# Side-chain replacements in a minibinder against sulfhydryl oxidase

The target is sulfhydryl oxidase from Ecdysozoa.

Target sequence: MSRPERYTDNDGTFGLFREVNTGNKKPCRACMDFKSWMAQKHGTANMSESSGADHTNENADAASSSRKCDCPLDRDELGRNTWSLLHSIAAYYPDNPPEERRQGVDEFMRSLSVLYPCDYCAKDLKAELKRKPPQTASREALSKWMCDLHNSVNAKLGKQLFDCSLIDQRWKDGWADGRCD

Starting minibinder: SGQEEAERAEYQERLRKTREMIESLERRLAALEASGSDPEEAEDTREMIEMARRSLAYLEENGVAAYMANQ

Predicted structure:
Amino acid sequence: MSRPERYTDNDGTFGLFREVNTGNKKPCRACMDFKSWMAQKHGTANMSESSGADHTNENADAASSSRKCDCPLDRDELGRNTWSLLHSIAAYYPDNPPEERRQGVDEFMRSLSVLYPCDYCAKDLKAELKRKPPQTASREALSKWMCDLHNSVNAKLGKQLFDCSLIDQRWKDGWADGRCD
Amino acid sequence: SGQEEAERAEYQERLRKTREMIESLERRLAALEASGSDPEEAEDTREMIEMARRSLAYLEENGVAAYMANQ
Repeated sequence: MSRPERYTDNDGTFGLFREVNTGNKKPCRACMDFKSWMAQKHGTANMSESSGADHTNENADAASSSRKCDCPLDRDELGRNTWSLLHSIAAYYPDNPPEERRQGVDEFMRSLSVLYPCDYCAKDLKAELKRKPPQTASREALSKWMCDLHNSVNAKLGKQLFDCSLIDQRWKDGWADGRCD
Repeated sequence: SGQEEAERAEYQERLRKTREMIESLERRLAALEASGSDPEEAEDTREMIEMARRSLAYLEENGVAAYMANQ
């Protein structure tokens, strides 16, 4: 009996950034598809043969994620996606940010704590933001702050903690052994 | 039961990994303090140790049932 309300059909915000890289920004892994990023990173030169080791055991984790990828996310899936976005924002934050960018981080984190669709999680994030607000003075400070925030949440959940000295290998540069290349 | 045994094993493994992380960080801190060359990294390492110790204390105080409820 209820008719569908007209829900926004103009929500295309994330699609707008695929080609908006204006030449004032250098290419980054978060700004392009992986194949294009790999081509630009490696250039023409490296003919050494990692080429087709397609029998990797990446599927070991795929077995644990046998749920359909076209279904609503559960708390863990939403949390993983959220952390991936937040760490990526921190990893590519400017080294010397203008004031607008600093305020943008503060506003974004506050809004996230209001909007997150798990009330307990949102309340916990609000408390963490009051205890230690975002450290917005540089990319390195924001990246470390994000790692500390993530560890604070993981500690409360009894999850494994991350060694924050490795944060750039995990979210910006790739692991030092080259397995991300 | 088998499920209770699996949950207890998972909880014990989390405790073990948390203790290992603390030991690894303490070794790193000792090396940083001996060299004296990077006081910022030493402070970061102290903060991580403190957080890991609080995590361990939480796990030990609340036990396997509380741990599983938070997973």

All structures and outcomes here come from computational prediction, and none has been measured.

## The target's Leu161–Ser165 loop and the adjacent helix

Design 1 introduces M21F + E41Q, and predicted affinity rises sharply. In the binder's first helix, Met21 lies against target Leu161 and Asp163; Phe21 keeps these contacts and also reaches Phe162. Binder position 41 only grazes target Ser165, before and after. The aromatic ring plausibly covers the loop better, although neither replacement is tested alone. This design becomes the incumbent, and both replacements carry forward.

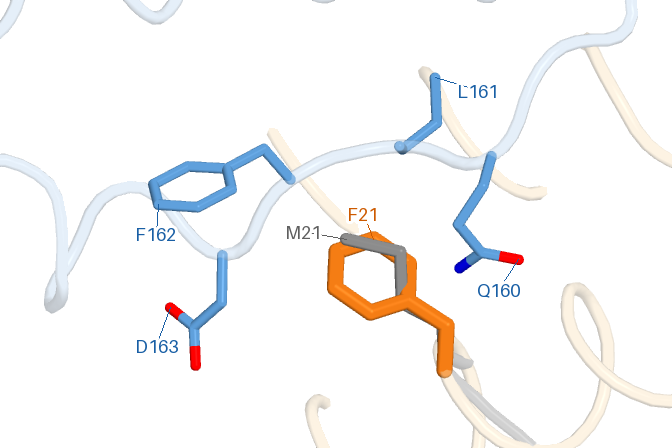
M21F beside target Gln160, Leu161, Phe162 and Asp163, with the old side chain gray, the new one orange and target residues blue. Each close-up shows one of several predicted models, with close polar atoms joined by dashes; the text goes by what most predictions agree on, which may be fewer bonds.

With K17Q + M51S, design 2 is predicted to weaken binding greatly and has no reliable placement on the target. Binder Lys17 only brushes target Gln160, whereas Met51, in the second helix, rests on target Asn151 and Ser152. Serine may be too short to cover that surface.

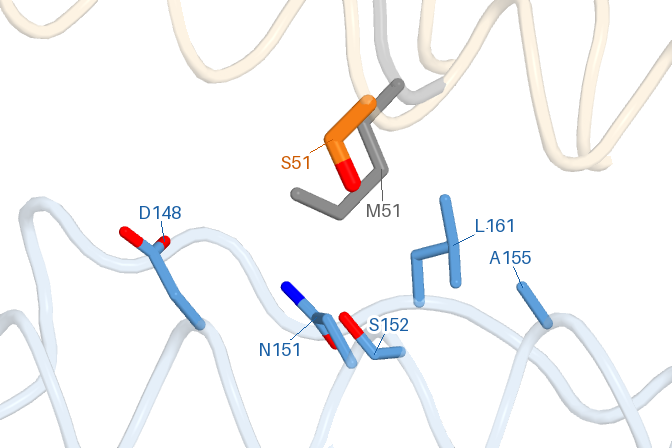
M51S with target Asp148, Asn151, Ser152, Ala155 and Leu161.

Design 3 carries R28Y + Y67Q, and computed binding drops far below the incumbent's, leaving the binding mode uncertain. Binder Arg28 forms a salt bridge with target Asp163 and a hydrogen bond to Ser165, and tyrosine cannot supply its charge. Tyr67, in the binder's third helix, has only marginal contact with target Gly158.

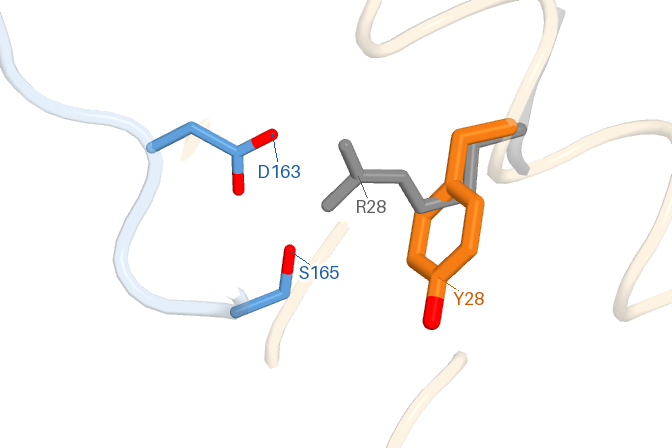
R28Y, overlaid on the incumbent's pose, with target Asp163 and Ser165.

Predicted affinity also falls steeply for design 4, E40F + A52S, which yields no dependable complex. Binder Glu40 has no consistent target contact, and Ala52 just reaches target Leu161. These sparse contacts do not explain the loss.

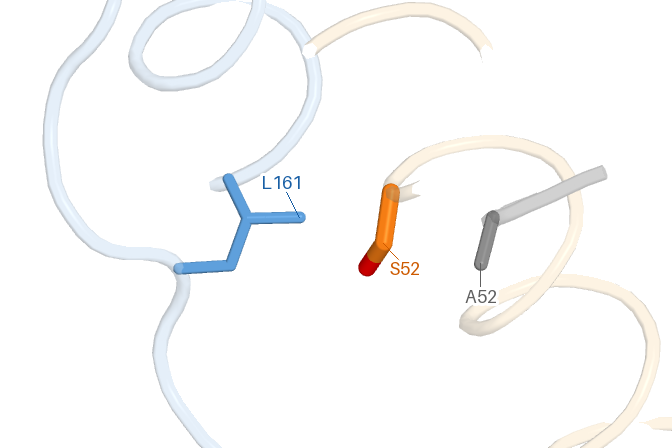
A52S beside target Leu161.

In design 5, M51Y + L59N, computed binding goes down markedly and the binder's position is unresolved. A rigid ring may fit against target Asn151 and Ser152 less well than flexible Met51. The other replacement puts a polar amide where binder Leu59 covers target Gly158, so either could be responsible.

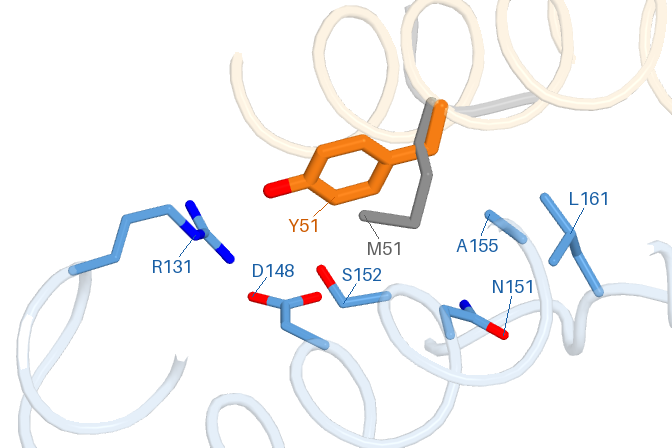
M51Y, overlaid on the incumbent's pose, with target Arg131, Asp148, Asn151, Ser152, Ala155 and Leu161.

Design 6 combines R28M + A52E and shows a large decrease in predicted affinity, again without a trustworthy orientation. Methionine retains much of binder Arg28's length but cannot form its salt bridge with target Asp163. Binder Glu52 meanwhile introduces a charge where alanine borders the hydrophobic target Leu161.

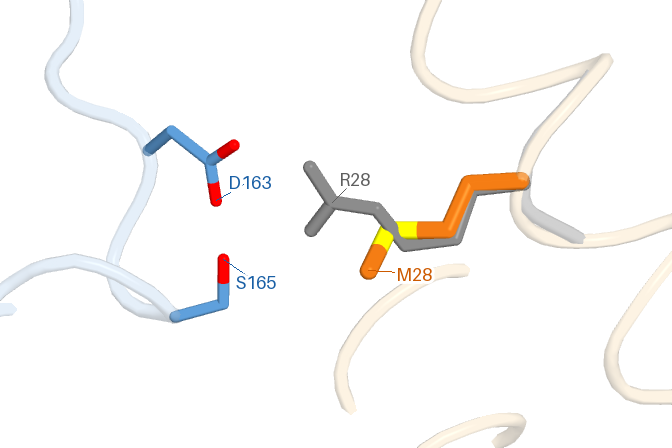
R28M, overlaid on the incumbent's pose, with target Asp163 and Ser165.

## Target Gly158–Gln160 and the flanking contacts

For design 7, R14P + T18I, predicted affinity falls a long way and no clear binding mode emerges. In the incumbent, binder Arg14 lies along target Lys159 and Gln160, with hydrogen bonds to Gln160 and the Gly158 backbone. Proline cannot donate these bonds and may distort the first helix. Binder Thr18 has no persistent target contact to lose.

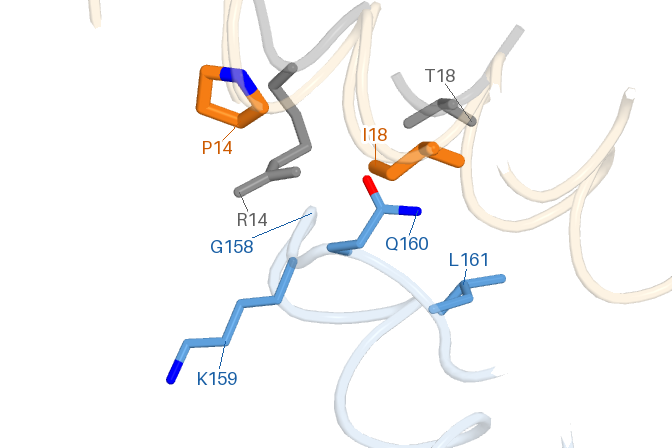
R14P + T18I, overlaid on the incumbent's pose, with target Gly158, Lys159, Gln160 and Leu161.

Design 8, D44N + Q71M, is predicted to weaken binding. Binder Asn44 still touches and hydrogen-bonds to target Lys144, but lacks the salt bridge made by Asp44. At the binder's C terminus, Gln71 hydrogen-bonds through its backbone to target Arg75 and also bonds to the Leu157 backbone, whereas Met71 merely grazes target Asp76. Polar losses at either site could account for the decline.

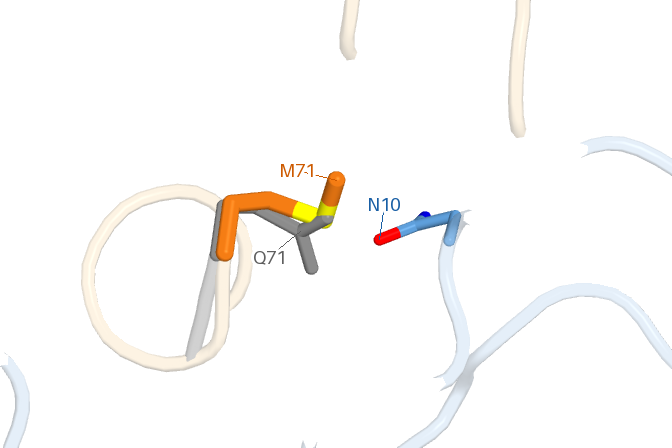
Q71M with target Asn10.

Computed binding goes down sharply in design 9, T18E + F21H, and the complex cannot be placed with confidence. Histidine keeps a ring at binder position 21, but a smaller, more polar one that probably suits target Leu161 and Phe162 less well. The added charge at binder position 18 may also contribute.

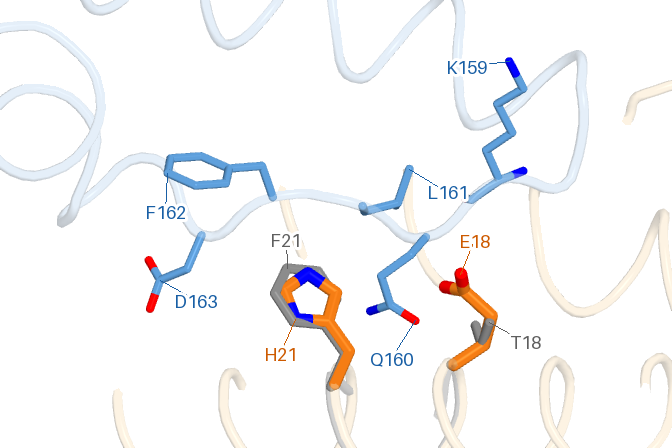
F21H + T18E, overlaid on the incumbent's pose, with target Lys159, Gln160, Leu161, Phe162 and Asp163.

Design 10 makes the replacements R14A + M48T, and predicted affinity decreases substantially. Binder Ala14 loses arginine's hold on target Gly158–Gln160. Binder Met48 lies against target Asp163 and Cys164, while the shorter Thr48 only skims Leu161. The binder shifts, its Ser55 gains a hydrogen bond to the target Lys159 backbone, and its Glu47 no longer sits near the like-charged target Asp148. These changes apparently fail to offset shortening both side chains.

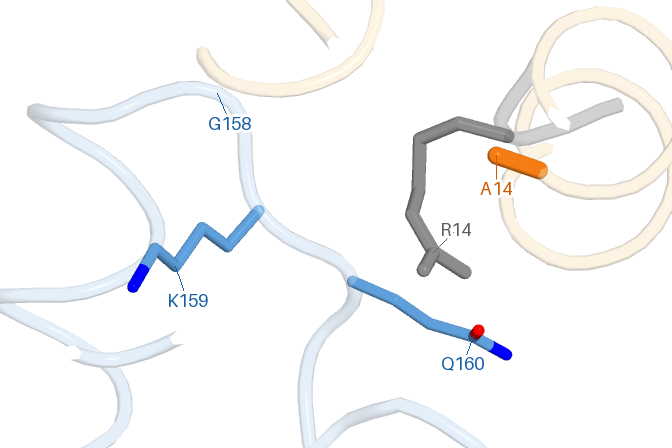
R14A with target Gly158, Lys159 and Gln160.

## The target's Asn151–Asp163 stretch

R28Y + N70Y, in design 11, is predicted to weaken binding severely and leaves the docking geometry in doubt. The binder again loses its salt bridge to target Asp163, and a bulky ring replaces binder Asn70 against target Leu157. Every design lacking Arg28 fares poorly, which suggests that its charge matters, though each carries a second replacement.

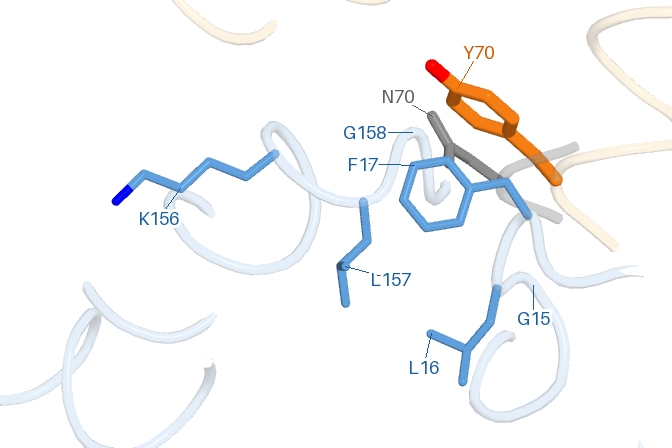
N70Y with target Gly15, Leu16, Phe17, Lys156, Leu157 and Gly158.

Design 12 pairs R14F + M51Y; predicted affinity falls far below the incumbent's, with no settled arrangement of the chains. Phenylalanine cannot reproduce binder Arg14's side-chain hydrogen bonds to target Gly158 and Gln160. Binder Tyr51 may again be a poor substitute for methionine over target Asn151 and Ser152.

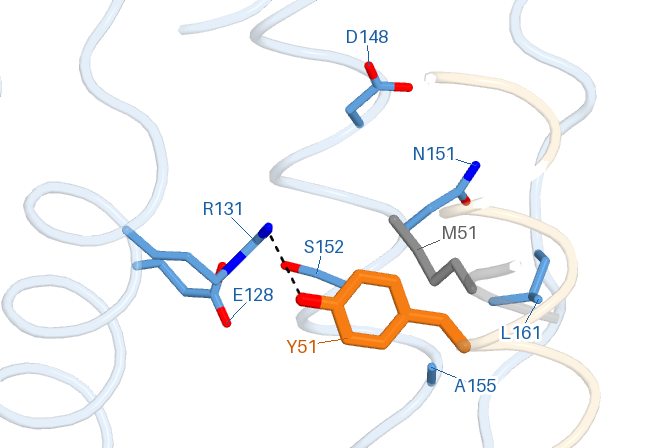
M51Y with target Glu128, Arg131, Asp148, Asn151, Ser152, Ala155 and Leu161.

With A52L + Y67R, design 13 shows a steep drop in computed binding and no credible docked structure. Binder Ala52 and Tyr67 touch target Leu161 and Gly158, respectively, only lightly, so lost contacts explain little. Serine, glutamate and leucine at position 52 all accompany large losses, perhaps because the site favors a small, nonpolar residue, but none is isolated.

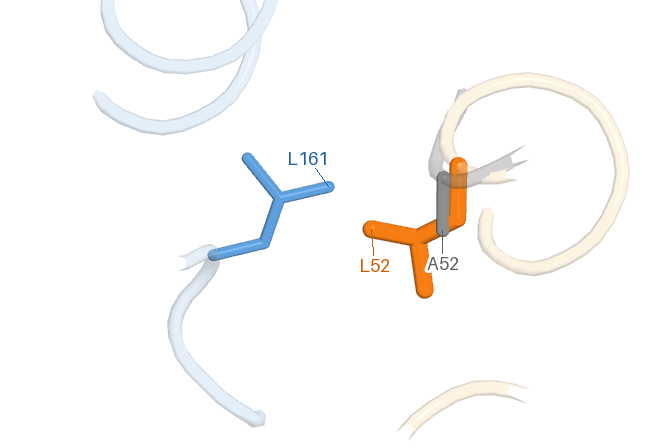
A52L, overlaid on the incumbent's pose, beside target Leu161.

Design 14 introduces R14Q + R54Q, and predicted affinity increases. Binder Gln14 gives up arginine's contacts with target Gly158 and Lys159 but still lies against and hydrogen-bonds to Gln160, a bond unavailable to the proline, alanine and phenylalanine side chains. Binder Gln54 meets target Ala155, whereas Arg54 has no stable contact. Binder Ser55 also gains a hydrogen bond to the target Lys159 backbone, and the backbone of binder Ala69 gains one to target Arg75. Removing positive charge near a lysine-rich surface may help as well. The replacements cannot be credited separately, and both carry forward in the new incumbent.

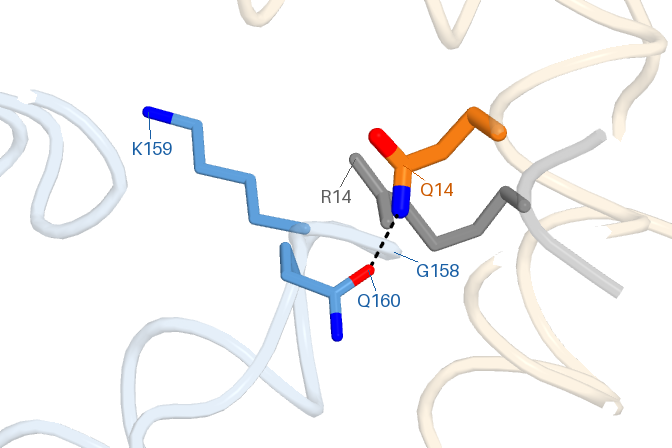
R14Q with target Gly158, Lys159 and Gln160.

In design 15, Q3R + F21Q, computed binding goes down relative to that incumbent. Binder Arg3 hydrogen-bonds to target Ser51, where Gln3 has no lasting contact. Binder Gln21 touches target Gln160 and Leu161 and bonds to the Leu161 backbone, but loses phenylalanine's contact with Asp163. As the binder shifts, its Met48 moves from target Asp163 and Cys164 to Leu161, its Met51 gains target Ala155 and Leu161, and its Asp44 loses packing against target Lys144. The new contacts apparently do not compensate for those lost.

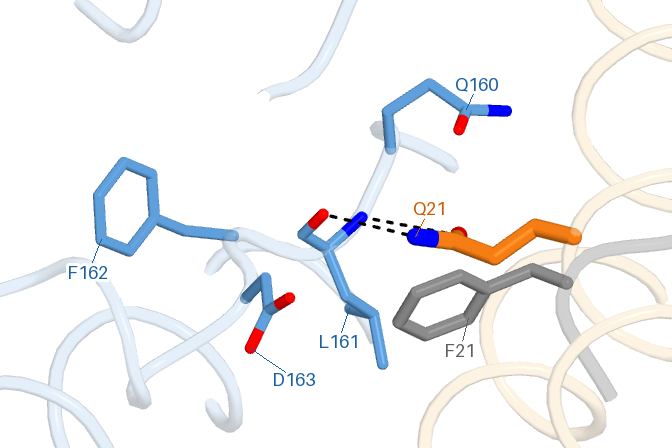
F21Q with target Gln160, Leu161, Phe162 and Asp163.

## The complete interface

Design 14 is the best overall, carrying R14Q + M21F + E41Q + R54Q. Its interface is confidently modelled, and its predicted affinity is far above that of the starting binder.

Final minibinder: SGQEEAERAEYQEQLRKTREFIESLERRLAALEASGSDPEQAEDTREMIEMARQSLAYLEENGVAAYMANQ

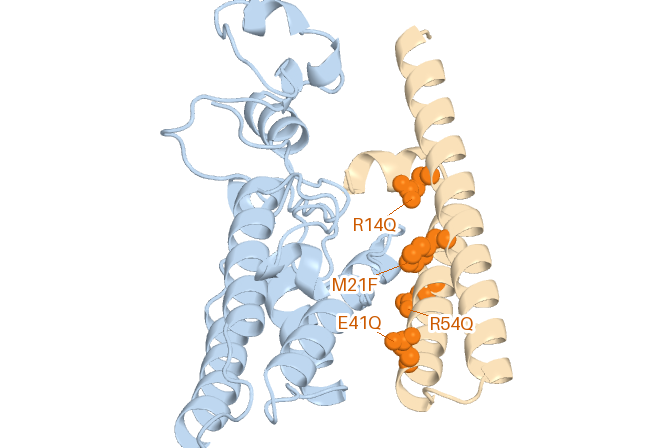
The final complex, with the target pale blue, the binder pale orange and side chains that differ from the start shown as orange spheres.

Because replacements come in pairs, preferences at single positions remain inferences. Along the binder's first helix, the predictions favor a hydrogen-bonding side chain at 14 for target Gln160, a hydrophobic ring at 21 over target Leu161 and Asp163, and arginine at 28 to pair with Asp163.

On the second helix, they favor an acid at 44 opposite target Lys144, flexible methionines at 48 and 51 over target Asp163–Cys164 and Asn151–Ser152, alanine at 52, and glutamine at 54 beside target Ala155. Binder Ser55, Tyr58, Leu59 and Asn70 cover the target's Ala155–Lys159 segment, although positions 55 and 58 are never varied.

The predictions disfavor nonpolar residues at binder position 14, polar residues at 21, loss of charge at 28 or 44, shortening either methionine, and tyrosine at 51. They also counsel caution at lightly contacting positions such as 52 and 67, where every replacement tried accompanies a large fall in predicted affinity.